# Fitting a minibinder to a Pseudidiomarina PIN domain protein

How do we grip a surface that is both greasy and acidic? Our site, on a PIN domain-containing protein from Pseudidiomarina, mixes nonpolar side chains, which favor burial, with carboxylates, which give up their water reluctantly. Every structure and outcome here is a computed prediction, with no binding measurement behind it.

The target: MEREDLILVDTNVIIEAHRASILNEMLGCLSLATVEMCVQETQTGAQNRDPWQNIDEGLIRERMQIFSPTDEDIVVASMALPGIGEVDAGELHLLTQAHFLADQDVWFLASPDKHPMRLAIEYGWRERLVSLERVYRLANSKRKLQLRENFTEAWHQAVCMQFTLNVLK

The starting binder: MPRSGGTREEIREELEAQAAELERHIASLKAKIARGDDKYNDFNKRILAAFQRFYSRTKRELAAV

A model of the two together, with the target as the first chain:
Amino acid sequence: MEREDLILVDTNVIIEAHRASILNEMLGCLSLATVEMCVQETQTGAQNRDPWQNIDEGLIRERMQIFSPTDEDIVVASMALPGIGEVDAGELHLLTQAHFLADQDVWFLASPDKHPMRLAIEYGWRERLVSLERVYRLANSKRKLQLRENFTEAWHQAVCMQFTLNVLK
Amino acid sequence: MPRSGGTREEIREELEAQAAELERHIASLKAKIARGDDKYNDFNKRILAAFQRFYSRTKRELAAV
Repeated sequence: MEREDLILVDTNVIIEAHRASILNEMLGCLSLATVEMCVQETQTGAQNRDPWQNIDEGLIRERMQIFSPTDEDIVVASMALPGIGEVDAGELHLLTQAHFLADQDVWFLASPDKHPMRLAIEYGWRERLVSLERVYRLANSKRKLQLRENFTEAWHQAVCMQFTLNVLK
Repeated sequence: MPRSGGTREEIREELEAQAAELERHIASLKAKIARGDDKYNDFNKRILAAFQRFYSRTKRELAAV
């Protein structure tokens, strides 16, 4: 994984990066992308539960690539990817976009939630899953980092190992 | 999504499988809407309409086989 590689991030990764004060540095150094539904979710009342200010939508739109899967794209992905309909709307849009990225392209997916992680592994995307911690280390290898548990590399590797073993069995 | 070509029976079987899968998604979305998940309710209604359009198309194609 290199700084120039496309990294899809979900709503929760953006919120945690903002909470941990690493979002601006990541946007300045990395090739981050998301989907329109995730951008809108950063602006809803659910994000206002954090003690911080609202996330700067203008900065996200200026600095990130934003994909906009259509409703028809979602139907097509839903027919191709078993179980995708069980995730929430933001996750559904993000996994739909991942489905349409070419297998020959280098892309990664950062999600802290077990359900989309398990599905991604079942779809054969284990090598594309990354933690927020690992993504940030591309931008800064040394800064002290205090992330919530499910954004850490240790938690990510443990969960991915568990799901990988289940898929193989 | 079904490919063009193949025997008439193969096309019918493929379209029938597609219709059954769409029915499952439609039923799941209707259940979500009925539970009143207000966080995603407008999205669920919009995407249900998209699934229903694909289903109607699939049924029309199946009738033409």

Two binder helices and their connecting loop meet the site. Each step mutates the best binder so far, which we call the template.

1. We begin with Q18M and R46V. Gln18 grazes target Met79, while Arg46 packs against target Asp71 and forms a salt bridge with it. With these mutations, binding is likely to be far poorer. Met18 settles against Met79, but Val46 hardly reaches Asp71, and binder Arg53 loses its bridge to target Glu72. The extra packing apparently cannot repay the lost charge pairing.

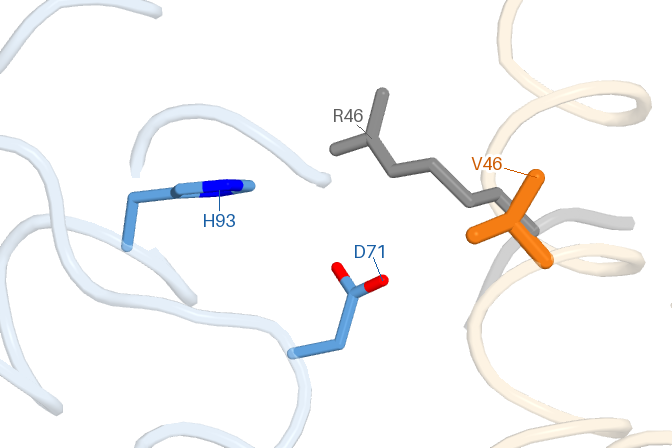
R46V near target Asp71 and His93, with the old side chain gray, the new one orange and target residues blue. Dashes in these pictures mark polar contacts in a single prediction; the text follows the consensus of the predictions, so the two can differ.

2. Next come L22I and A50I, where Leu22 touches target Met79 and Ala50 touches target Asp71. The pair presumably makes the binder inferior to the template. Ile22 keeps its contact and Ile50 adds target Val75, but binder Arg53 loses its bridge and binder Phe54 leaves target Glu72 and Val76. Either isoleucine may nudge the second helix out of place.

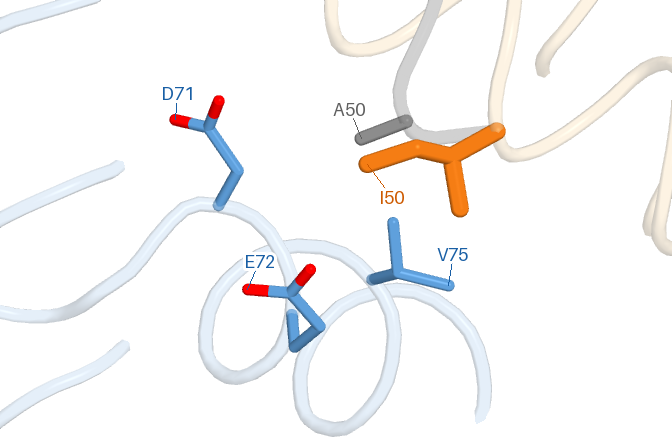
A50I beside target Asp71, Glu72 and Val75.

3. Now take Q18D and Y40D. Gln18 only brushes target Met79; Tyr40, in the loop, hydrogen-bonds to target Glu41 and lies against Asp88 and Ala89. The prediction is a better binder, and this becomes the template. Asp18 rests on Met79, while Asp40 keeps only Ala89. These contacts do not readily explain the gain, and neither mutation can claim it alone.

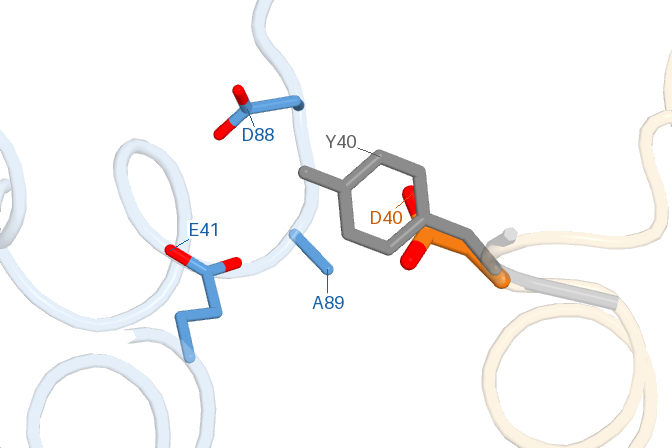
Y40D with target Glu41, Asp88 and Ala89.

4. Consider F43L, R46M, A50G and F54L. Phe43 nestles among target Ile74, Ala89, Leu92 and His93; Arg46 and Ala50 meet target Asp71; Phe54 covers target Glu72, Val75 and Val76. Should these be adopted, we expect a much weaker hold. The binder can no longer be placed reliably. Removing two rings and a charge plausibly strips the interface, and glycine may loosen the helix.

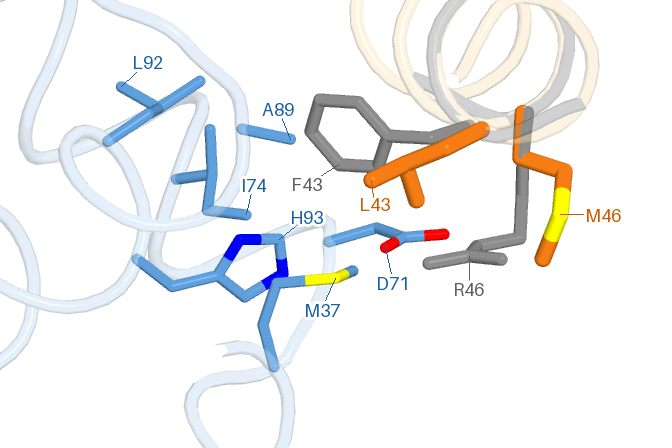
F43L and R46M overlaid on the template's pose, near target Asp71, Ile74 and His93.

5. In E21D, H25Y, K32L and F54H, we change Glu21, on target Met79; His25 and Lys32, hydrogen-bonded to the target backbone at Ser78 and Gly85 respectively; and Phe54, over the target's two valines. The predicted outcome is a large loss of affinity. Tyr25 keeps its bond, and binder His54 and Arg57 engage target Glu72. However, the Gly85 bond and Val76 contact vanish, and Asp21 scarcely reaches Met79. Those losses seem to outweigh the new polar contacts.

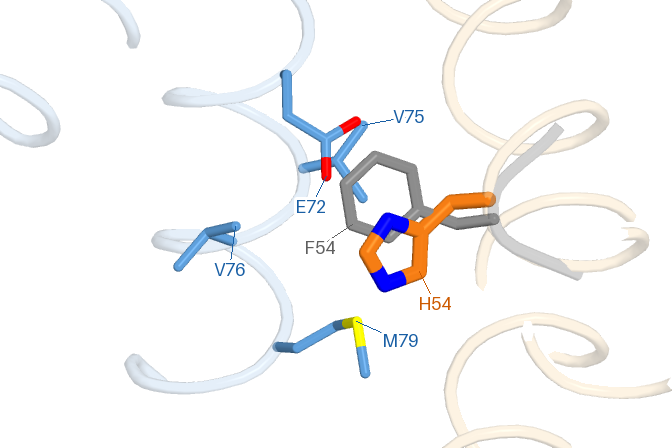
F54H with target Glu72, Val75 and Val76.

6. K32Q, D40L, R46H and F54L alter residues that meet target Gly85, Ala89, Asp71 and the valines, respectively. If we make them, binding is likely to be much poorer. No dependable arrangement emerges, perhaps because the shorter side chains at 32, 46 and 54 cannot reach their partners.

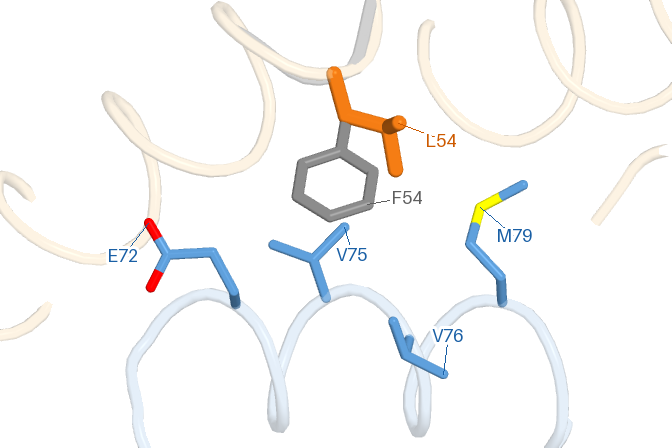
F54L overlaid on the template's pose, near target Glu72, Val75 and Val76.

7. We turn to K32H, D40M, F43Y and R46K, at residues touching target Gly85, Ala89, the pocket around Leu92, and Asp71. In modelled binding, this variant is inferior to the template. Lys46 preserves the salt bridge, but His32 lets go and Met40 only skims Ala89. Tyr43 hydrogen-bonds to target His93 and touches Met37 while leaving Ile74 and Leu92, suggesting that its hydroxyl draws the ring out of its nonpolar seat.

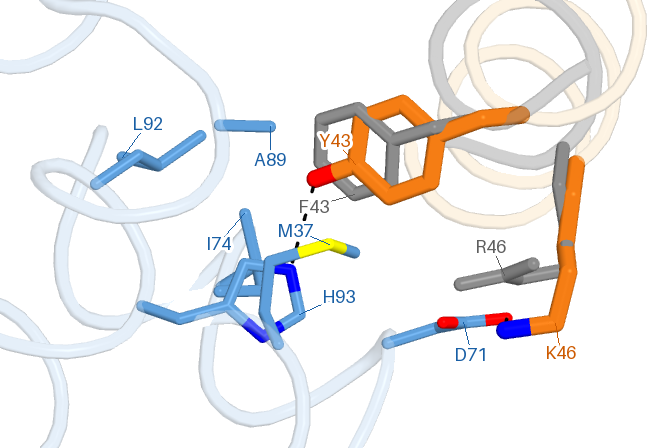
F43Y and R46K with target Met37, Asp71, Ile74, Leu92 and His93.

8. With D18N and R53Y, we replace Asp18, against target Met79, and Arg53, paired with target Glu72. The change is predicted to be neutral, and the template stays. Asn18 still touches Met79, while Tyr53 finds no lasting partner. Neither the charge at 18 nor this salt bridge appears essential.

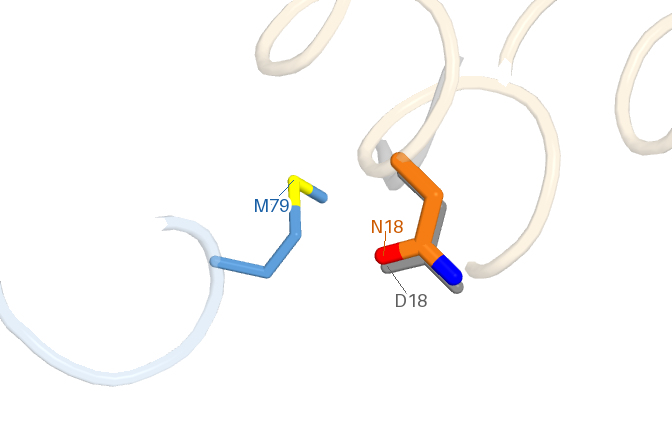
D18N beside target Met79.

9. D18G, E21P, L22V and K32M change three residues around target Met79 and the lysine bonded to target Gly85. With these in place, the target is expected to be held far more weakly. The model finds no convincing fit. Glycine and proline both disfavor helices, so the first helix itself may suffer.

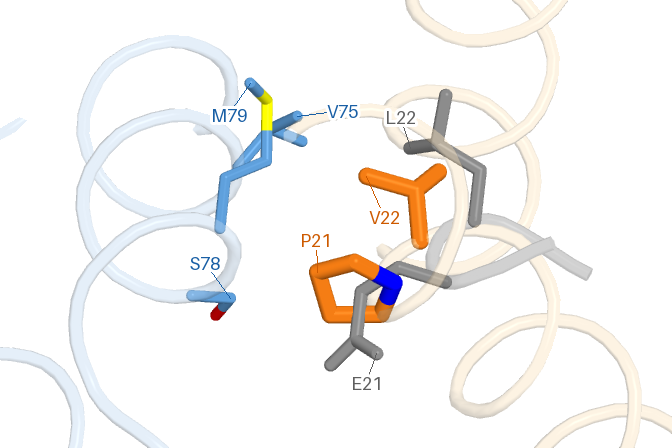
L22V and E21P overlaid on the template's pose, near target Val75, Ser78 and Met79.

10. Next are D18M, K32S, F51V and F54R. Asp18 meets target Met79, Lys32 bonds to target Gly85, and both phenylalanines cover target Val75, with Phe51 also reaching Ser78. The prediction is a steep loss of affinity. The binder's placement is uncertain, but taking both rings off this nonpolar patch is a plausible cause.

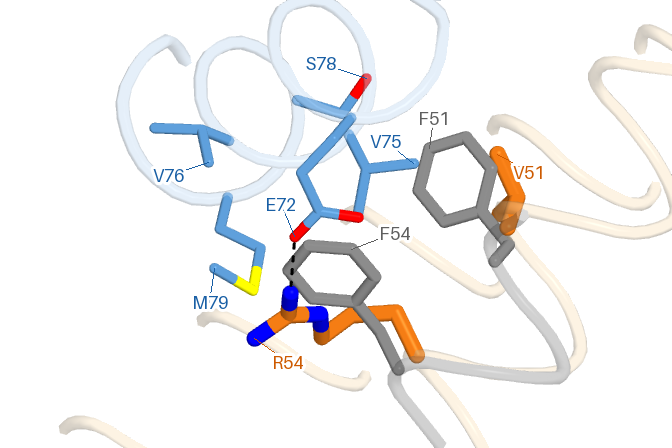
F54R and F51V overlaid on the template's pose, near target Glu72, Val75 and Ser78.

11. Now come E13R, I47L, F51Y and S56D. Glu13 and Ser56 have no regular target partners; Ile47 touches target Asp71 and Ile74, and Phe51 target Val75 and Ser78. Binding is likely to be comparable, so we keep the template. Leu47 retains Ile74, and Tyr51 retains Val75 while hydrogen-bonding to Ser78. These conservative swaps seem to preserve the packing that matters.

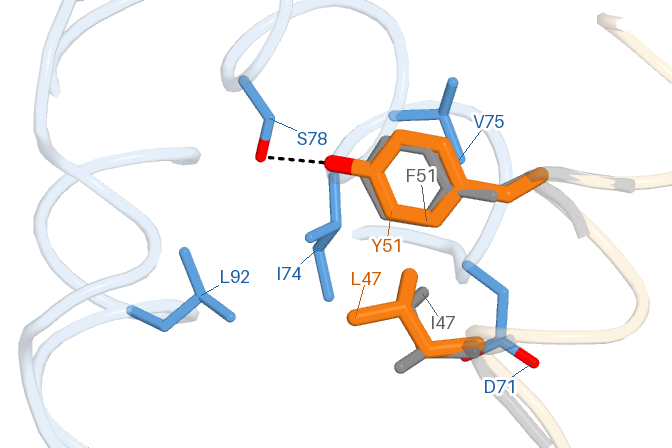
I47L and F51Y with target Asp71, Ile74, Val75 and Ser78.

12. Take E21K, F43Y, I47D and R53F. Glu21 touches target Met79, Phe43 fills its pocket, Ile47 lies on target Asp71 and Ile74, and Arg53 pairs with target Glu72. The resulting binder is presumably far inferior. Its contacts cannot be assigned with confidence, though Asp47 would put a negative charge beside both a carboxylate and a hydrocarbon.

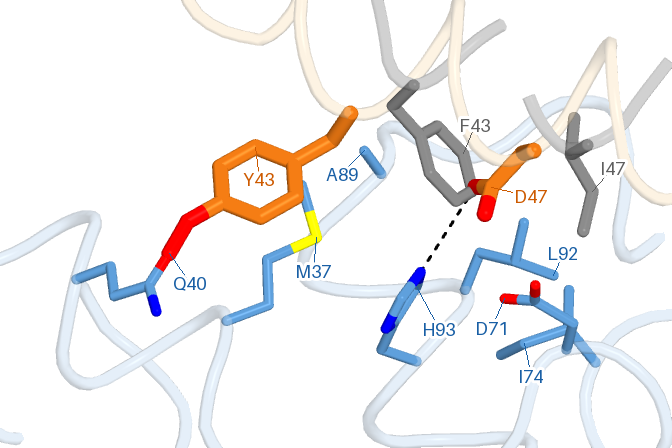
F43Y and I47D overlaid on the template's pose, near target Asp71, Ile74 and Leu92.

13. Consider S4A, E21H, L22F and I47L. Ser4 makes no lasting contact, Glu21 and Leu22 touch target Met79, and Ile47 touches target Asp71 and Ile74. This is predicted to be a better binder, and we carry all four forward. His21 keeps Met79 and adds hydrogen bonds to the backbone and side chain of target Ser78. Phe22 spans target Val75 and Met79, Leu47 keeps both partners, and Ala4 stays free. Binder Phe43 also picks up target Met37, although binder His25 and Arg46 lose some packing. The added contacts at 21 and 22 may explain the gain, but neither mutation is tested alone.

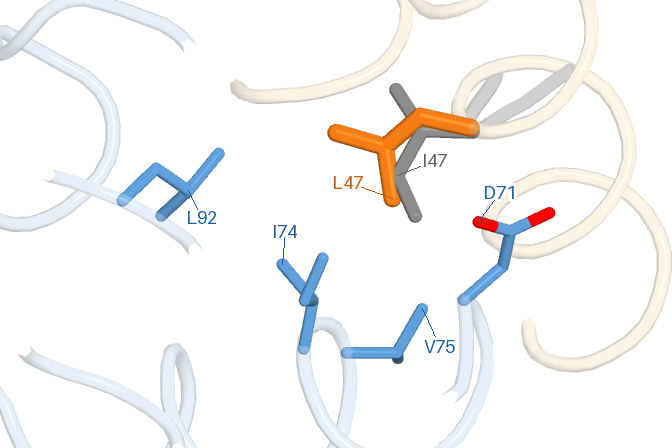
I47L among target Asp71, Ile74, Val75 and Leu92.

14. F43Y, R46M, A50S and F51H change the pocket ring, two neighbors of target Asp71, and the ring over target Val75 and Ser78. Should we adopt them, the expected grip is far weaker. No trustworthy complex results. Three packing positions turn more polar as a salt-bridging charge disappears, which probably undermines the second helix's hold.

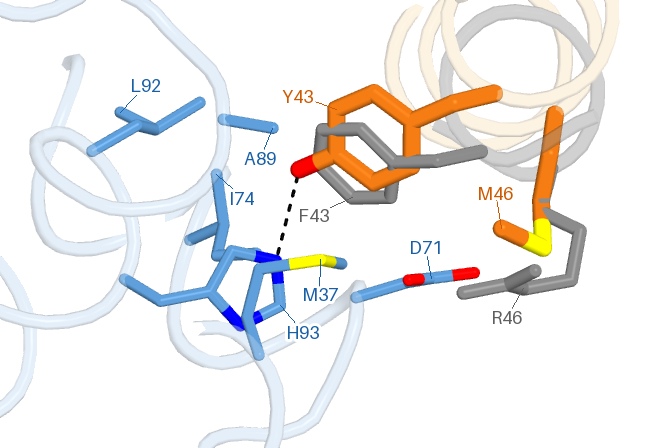
F43Y and R46M with target Asp71, Ile74, Leu92 and His93.

15. In H21R, F43L, F51L and F54E, we replace the histidine bonded to target Ser78 and the rings covering the target's pocket and valines. The computed outcome is a large loss of affinity, with no clear binding geometry. The leucines may fill too little space, and Glu54 may repel target Glu72.

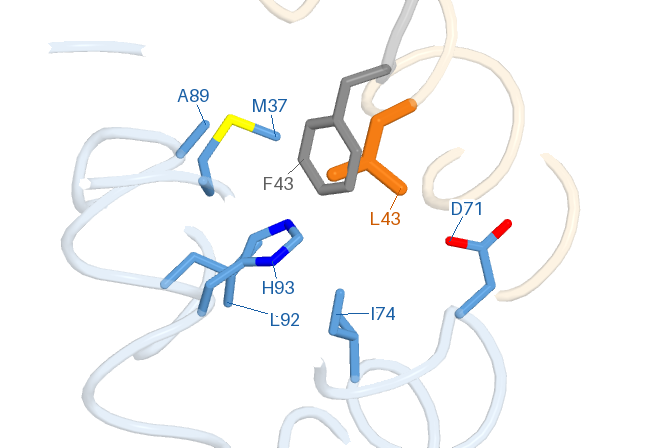
F43L among target Met37, Ile74, Ala89, Leu92 and His93.

16. D18G, K32H, A50V and F54V affect contacts with target Met79, Gly85, Asp71 and the valines, respectively. If they are made, binding is likely to be far poorer. The complex is too uncertain to read, but glycine and valine are weak helix formers, and Val54 offers much less surface than a ring.

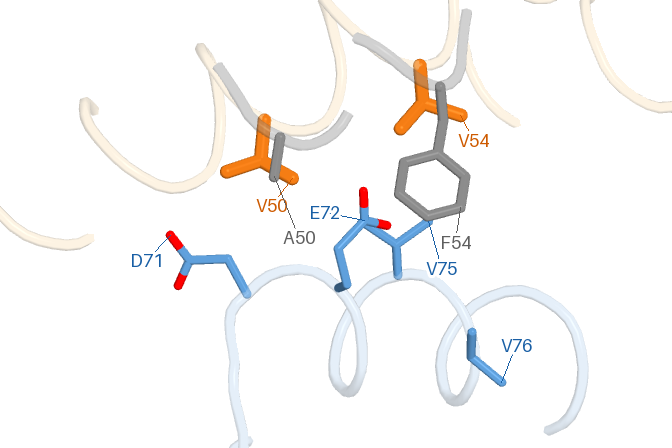
F54V and A50V with target Asp71, Glu72, Val75 and Val76.

The best design overall comes from step 13. It carries S4A, Q18D, E21H, L22F, Y40D and I47L, has a confidently modelled interface, and is predicted to bind better than the start.

Its sequence: MPRAGGTREEIREELEADAAHFERHIASLKAKIARGDDKDNDFNKRLLAAFQRFYSRTKRELAAV

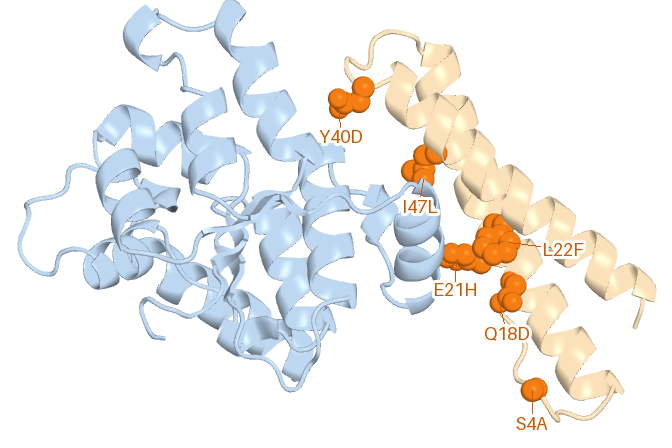
The whole final complex, with the target pale blue, the binder pale orange and side chains that differ from the start as orange spheres.

So what does this target want? Bearing in mind that every mutation comes in a group, the predictions favor an aromatic core: binder Phe43 in the target pocket around Ile74 and Leu92, and binder Phe22, Phe51 and Phe54 around target Val75. Tyrosine seems tolerated at binder position 51, leucine or isoleucine suits 47, and alanine remains the choice at 50.

Around that core, they favor binder His21 bonding to target Ser78, binder Lys32 reaching the backbone of target Gly85, and a positive charge at 46 facing target Asp71. Binder Arg53 looks dispensable. Aspartates at 18 and 40 are favored as a pair for unclear reasons, since Asp40 ends up near the like charge of target Glu41. The predictions disfavor combinations that shrink the core rings, make 43, 47 or 54 polar, remove the charge at 32 or 46, or put glycine or proline into the helices.